Biochemist: How does a small protein grip a helical surface where charged side chains lie among exposed hydrophobic ones? That is the problem posed by the RGS domain of bovine rhodopsin kinase GRK7.

The target is: FHSLCEQQPIGRRLFRDFLATVPAYQEARGFLEEVQSWELAEEGPAKGSALQGLVTTCAAAPVPGRPHPFFSPALVTKCQAATTDDDRASLVELAKAEVMAFLQDQPFREFLASPFYDKFL

The starting minibinder, 80 residues long, is: GSEAAVEKILRAADAFAKLLKPKDEKEFRQELGAMLRKGASGEQLLSYVSDIMAYNIYFSDSLSIENKEEAKRLRDEILQ

Structural biologist: Every structure and outcome here is predicted, with none measured by experiment. The binder meets the target through its second and third helices. Each round mutates the current lead, the best binder so far.

Biochemist: Round one combines D51S, I52V and F59L in helix 3. On the target, Asp51 touches Pro9 and Ile10, Ile52 touches Pro9 and Arg13, and Phe59 touches Ile10, Leu14 and Lys119. Are these mutations tolerated without loss of affinity?

Structural biologist: No, predicted affinity falls sharply, and no reliable binding pose emerges. All three side chains shrink, which may leave too little packing, but their effects cannot be separated.

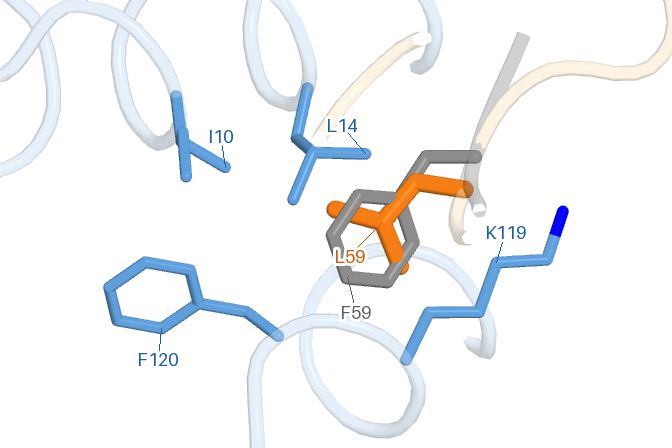
F59L overlaid on the earlier pose, with the old side chain gray, the new one orange, and target Ile10, Leu14, Lys119 and Phe120 blue. Throughout, dashed lines are the polar contacts of just the one model drawn; some don't hold up in repeat predictions, and the text doesn't count them.

Biochemist: Next come E31V and D51I. Glu31, in helix 2, forms salt bridges with target Arg12 and Arg13 and also contacts Gln36 and Leu40; Asp51 rests on target Pro9 and Ile10. Could this cost the binder some grip?

Structural biologist: Yes, the modelled grip loosens greatly, and the binder's placement becomes uncertain. Removing two carboxylates near the target's arginines probably sacrifices electrostatic attraction.

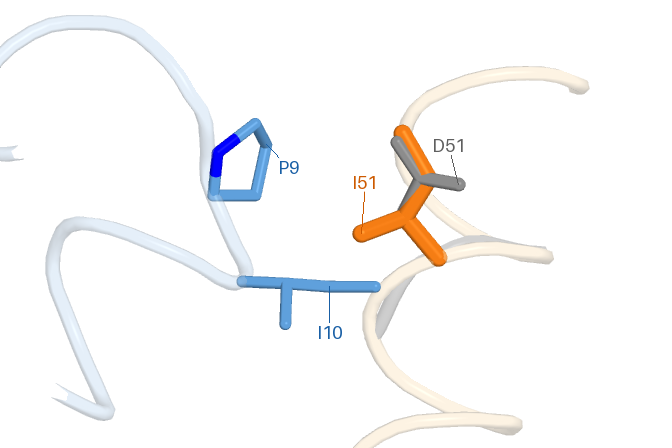
D51I overlaid on the earlier pose, beside target Pro9 and Ile10.

Biochemist: True or false: with D51S alone, at that contact with target Pro9 and Ile10, the binder binds less well.

Structural biologist: False; it is predicted to bind about as well. Serine keeps both contacts, so this charge seems dispensable. The starting design remains the current lead.

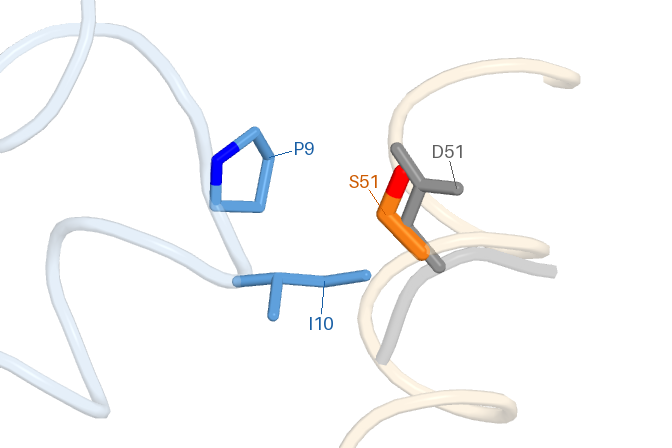
D51S beside target Pro9 and Ile10.

Biochemist: Tyr48, in helix 3, lies against target Pro9. Does Y48M reduce the binder's hold?

Structural biologist: No, the computed hold becomes much firmer, making this the current lead. Met48 only grazes Pro9. Binder Arg37 gains packing against target Glu42, while Glu31 loses its hydrogen bond to target Gln36 and Ile52 leaves target Pro9. These contacts do not readily explain the gain.

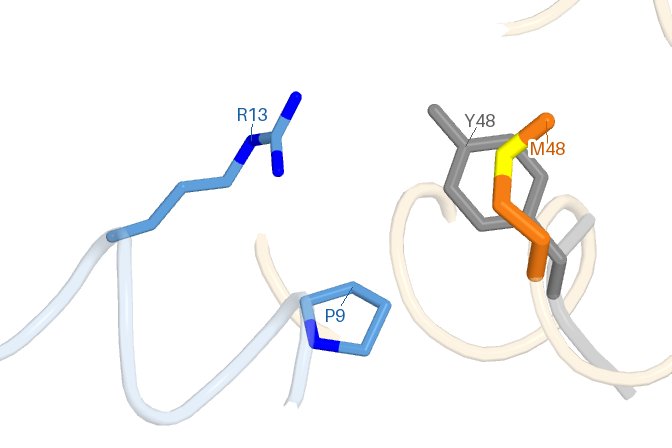
Y48M with target Pro9 and Arg13.

Biochemist: Binder Glu27 pairs with target Arg16, Ile52 meets target Arg13, and Ala54 brushes target Ile10. Is binding preserved with E27S, I52V and A54D?

Structural biologist: No, predicted binding is greatly reduced, with no dependable pose. Losing the Glu27 salt bridge may matter, as may placing aspartate, a poor helix former, in helix 3.

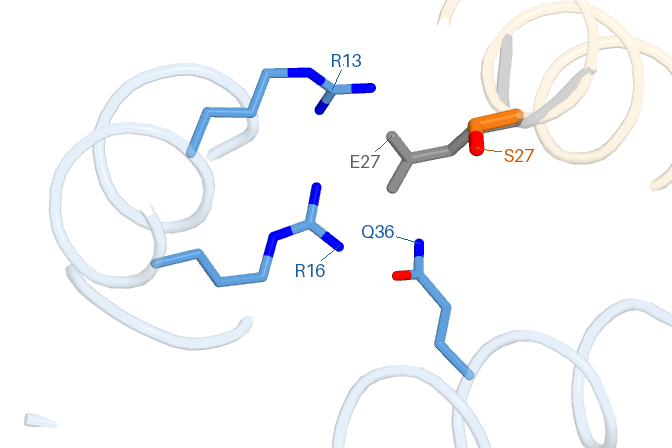
E27S overlaid on the earlier pose, near target Arg13, Arg16 and Gln36.

Biochemist: Binder Glu31 bridges target Arg12 and Arg13. Tyr55 lies against target Arg13 and Leu14 and hydrogen-bonds to target Asp17. Do E31F and Y55E make a better binder?

Structural biologist: No, a far poorer one is predicted, and it has no clear placement. The pair removes both salt-bridging and aromatic packing groups, and Glu55 might also repel target Asp17.

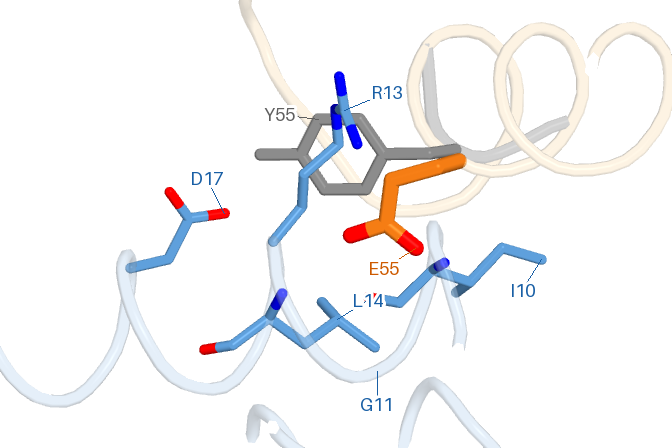
Y55E overlaid on the earlier pose, near target Arg13, Leu14 and Asp17.

Biochemist: Gln30, in helix 2, touches target Leu40, and Ile52 touches target Arg13. Are Q30L and I52V tolerated?

Structural biologist: Yes, and predicted affinity even improves, so both join Met48 in the current lead. Each keeps its partner, and binder Ala34 now also meets Leu40. Leucine plausibly suits that hydrophobic neighbor better than glutamine does, though neither mutation is tested alone.

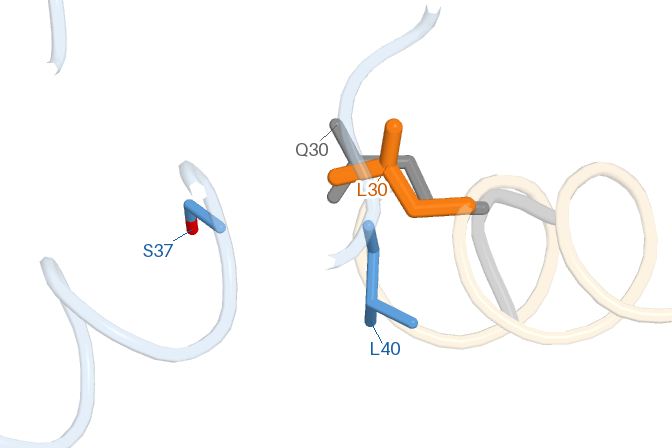
Q30L with target Ser37 and Leu40.

Biochemist: Binder Asp51 contacts target Pro9 and Ile10, while Phe59 covers target Ile10, Leu14 and Lys119. Could D51A with F59P cost some grip?

Structural biologist: Yes, the expected grip loosens drastically, leaving no trustworthy pose. Proline removes the aromatic ring and a backbone hydrogen-bond donor, so it may disturb both packing and helix 3. Ala51 could contribute too.

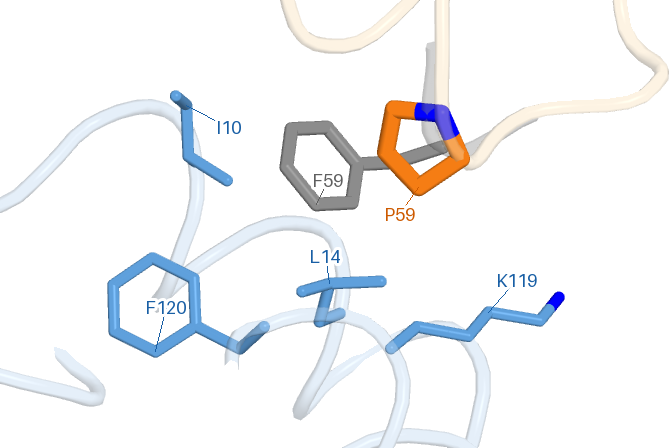
F59P overlaid on the earlier pose, near target Ile10, Leu14, Lys119 and Phe120.

Biochemist: L30K, D51S and F59Y change those same two positions, plus the leucine against target Leu40. True or false: binding falls below the current lead's.

Structural biologist: True, it is predicted to bind far less well, and its position is unresolved. Since D51S was neutral earlier, I suspect the charge beside Leu40, the added hydroxyl at position 59, or the combination.

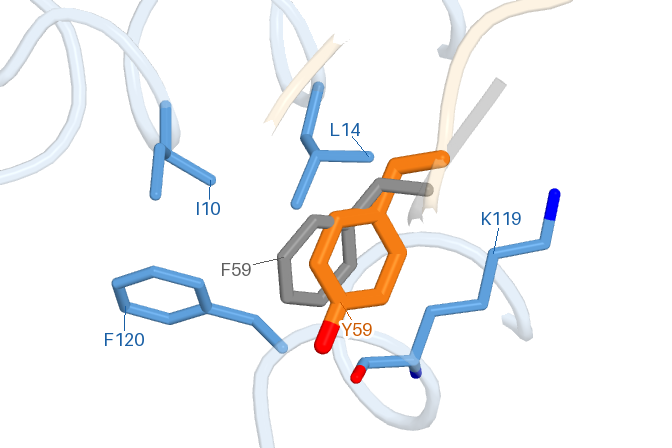
F59Y overlaid on the earlier pose, near target Ile10, Leu14, Lys119 and Phe120.

Biochemist: Binder Glu31, Val52 and Tyr55 all contact target Arg13; Glu31 also reaches target Arg12, and Tyr55 target Leu14 and Asp17. Do E31W, V52D and Y55R reduce the hold?

Structural biologist: Yes, the modelled hold is severely reduced, with no convincing pose. The target's Arg13 probably benefits from a carboxylate at its tip and nonpolar groups along its stem, an arrangement these mutations would dismantle.

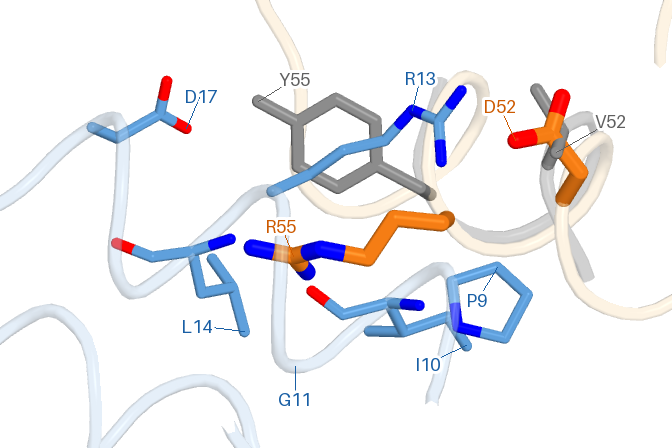
Y55R and V52D overlaid on the earlier pose, near target Pro9, Arg13, Leu14 and Asp17.

Biochemist: Binder Asp51 sits on target Pro9 and Ile10, whereas Ala71, in helix 4, has no consistent target contact. Is binding preserved with D51A and A71V?

Structural biologist: No, computed binding drops steeply, and the pose is uncertain. Position 51 may need a polar group, or valine may disturb the binder's fold. The contacts cannot settle which.

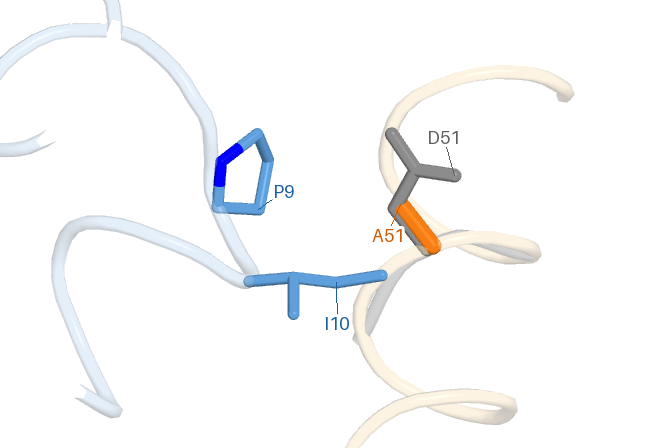
D51A overlaid on the earlier pose, beside target Pro9 and Ile10.

Biochemist: Now take K23Q, E31D and F59Y. Lys23, in helix 2, pairs with target Glu33 near the like-charged Arg29. Glu31 bridges target Arg12 and Arg13, and Phe59 covers target Ile10, Leu14 and Lys119. Is this a better binder?

Structural biologist: No, it is predicted to be much poorer, and the pose shifts. Asp31 keeps both salt bridges and touches target Pro9, but Gln23 merely skims target Ser37 and Leu40, and Tyr59 retains only Lys119. Binder Glu27 and Met48 gain packing, while Ala34 and Arg37 lose contacts with Leu40. Perhaps the shorter acid or the lost lysine pulls the interface out of register.

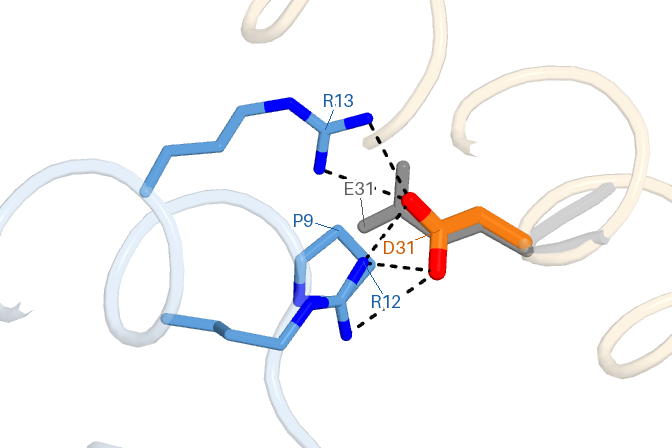
E31D with target Pro9, Arg12 and Arg13, the old binder overlaid on the new pose.

Biochemist: Binder Glu27 pairs with target Arg16, and Phe59 lies on target Ile10, Leu14 and Lys119. Are E27W and F59T tolerated?

Structural biologist: No, much of the predicted affinity is lost, along with any reliable pose. Tryptophan cannot replace the salt bridge, and threonine is probably too small to cover the ring's patch.

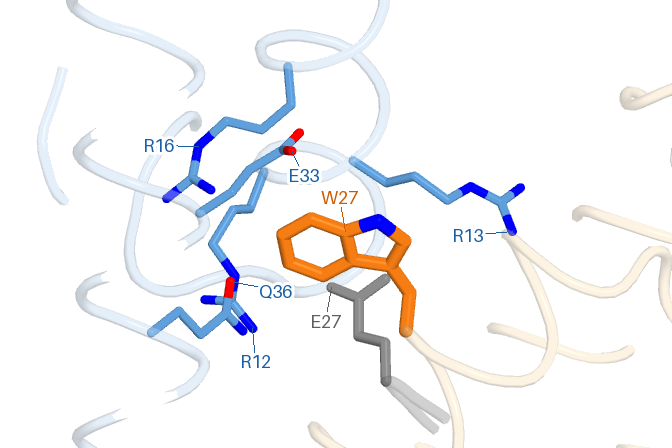
E27W near target Arg12, Arg13 and Arg16.

Biochemist: Binder Met48 makes only glancing contact with target Pro9. Could reverting it with M48Y cost some grip?

Structural biologist: Yes, the computed grip loosens. Tyr48 settles against Pro9, and binder Glu31 gains contact with target Leu40 as Ala34 loses it. Methionine is now favored in two backgrounds, possibly because it lets the helices seat differently; closer contact with Pro9 is evidently not enough.

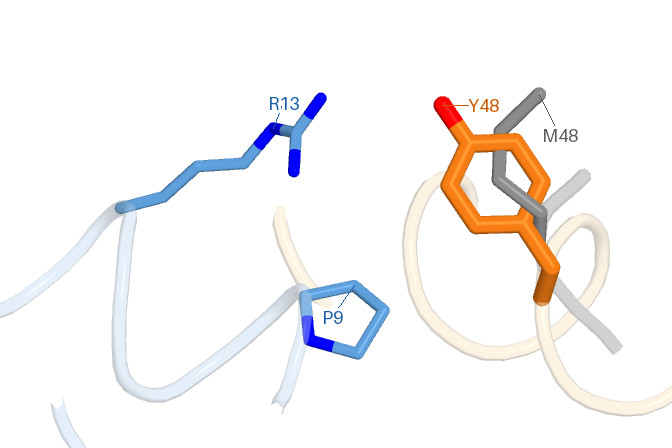
M48Y with target Pro9 and Arg13.

Biochemist: Binder Leu30 leans on target Leu40. True or false: with L30R, the binder no longer binds as well.

Structural biologist: True, predicted binding is far weaker, although Arg30 still touches Leu40 and adds a hydrogen bond to target Ser37. That bond may not repay the cost of partly burying a charge, which also fits the result for the Lys30 combination.

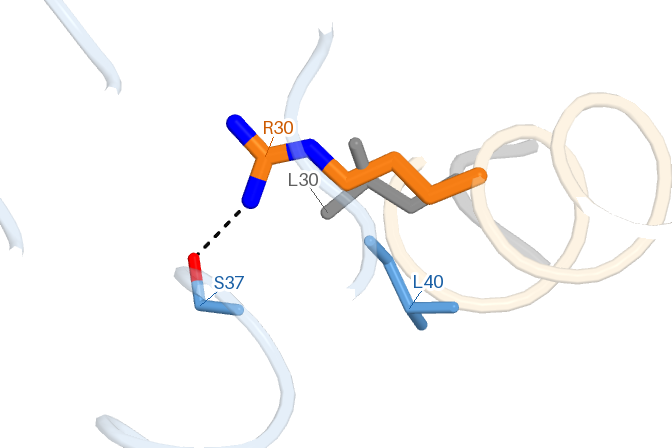
L30R with target Ser37 and Leu40.

Biochemist: Ala54, in helix 3, scarcely reaches target Ile10. Does A54E reduce the hold?

Structural biologist: No, the modelled hold is essentially unaffected, and the current lead stays. Glu54 lies more fully against Ile10, but the cost of bringing a charge there may offset the extra packing.

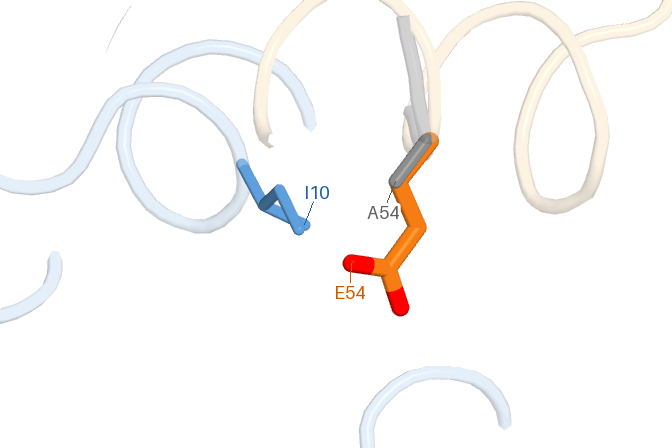
A54E beside target Ile10.

Biochemist: Binder Pro22, in helix 2, has no regular target partner, Ala54 brushes target Ile10, and Phe59 covers target Ile10, Leu14 and Lys119. Is binding preserved with P22A, A54E and F59Y?

Structural biologist: Preserved and improved, by prediction, so all three enter the current lead. Glu54 rests on Ile10, and Tyr59 keeps the ring's partners while adding target Phe120. That wider coverage may help, or Ala22 may steady its helix. Tyr59 also appeared in two much poorer combinations, so it cannot take the credit alone.

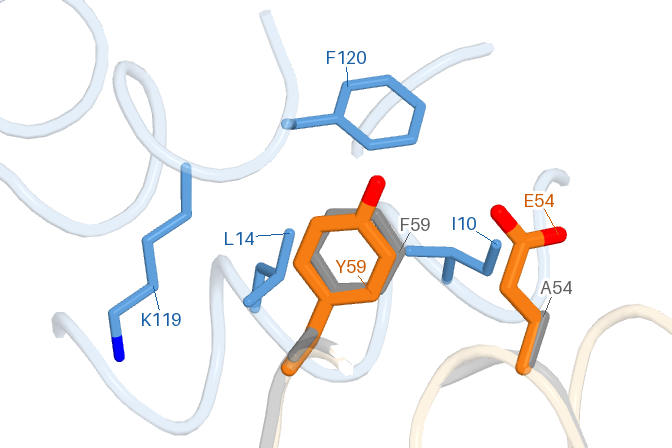
F59Y and A54E with target Ile10, Leu14, Lys119 and Phe120.

Biochemist: Binder Ala34 lightly contacts target Leu40, and Asp51 meets target Pro9 and Ile10. Is the version with A34W and D51V a better binder?

Structural biologist: No, it is expected to be far poorer, with no well-defined pose. Tryptophan may crowd Leu40, and branched, nonpolar valine may fit badly at position 51.

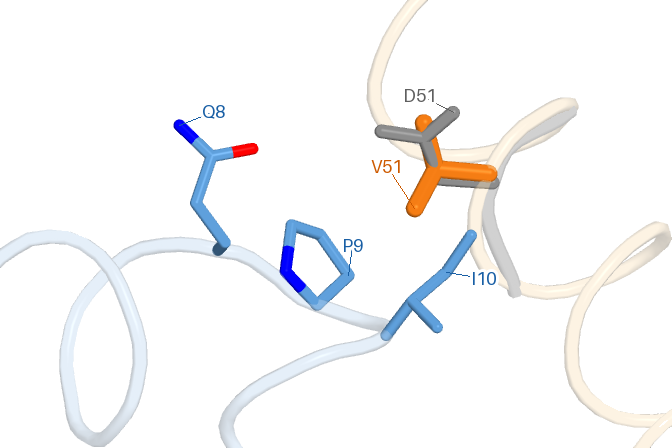
D51V overlaid on the earlier pose, near target Gln8, Pro9 and Ile10.

Biochemist: Which design is best overall?

Structural biologist: The one carrying P22A, Q30L, Y48M, I52V, A54E and F59Y. It is predicted to bind far better than the start, with a confidently modelled interface.

Its sequence is: GSEAAVEKILRAADAFAKLLKAKDEKEFRLELGAMLRKGASGEQLLSMVSDVMEYNIYYSDSLSIENKEEAKRLRDEILQ

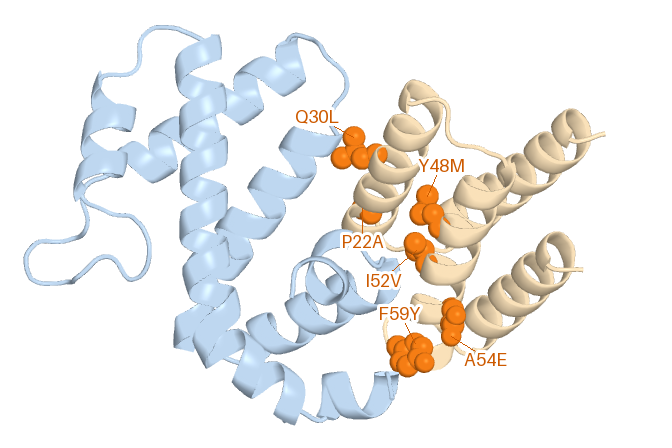
The final complex, with the target pale blue, the binder pale orange, and side chains that differ from the start as orange spheres.

Biochemist: So what does this target want from a binder?

Structural biologist: The predictions favor acids facing its arginines, with packing on either side. In binder helix 2, Glu27 and Glu31 engage target Arg12, Arg13 and Arg16, and Lys23 pairs with target Glu33. Hydrophobic Leu30 covers target Leu40, whose backbone accepts a hydrogen bond from binder Arg37.

In helix 3, they favor methionine over tyrosine at 48 and accept a small polar residue, aspartate or serine, at 51. Nonpolar Val52 and aromatic Tyr55 lie against target Arg13, with the tyrosine also hydrogen-bonding to target Asp17. Position 54 takes alanine or glutamate, and an aromatic ring at 59 covers the patch around target Ile10, Leu14 and Lys119.

They argue against positive charge at 30. More tentatively, because these mutations came in combinations, they disfavor removing the glutamates at 27 and 31, adding bulk at 34, making 51 nonpolar, or giving up the rings at 55 and 59.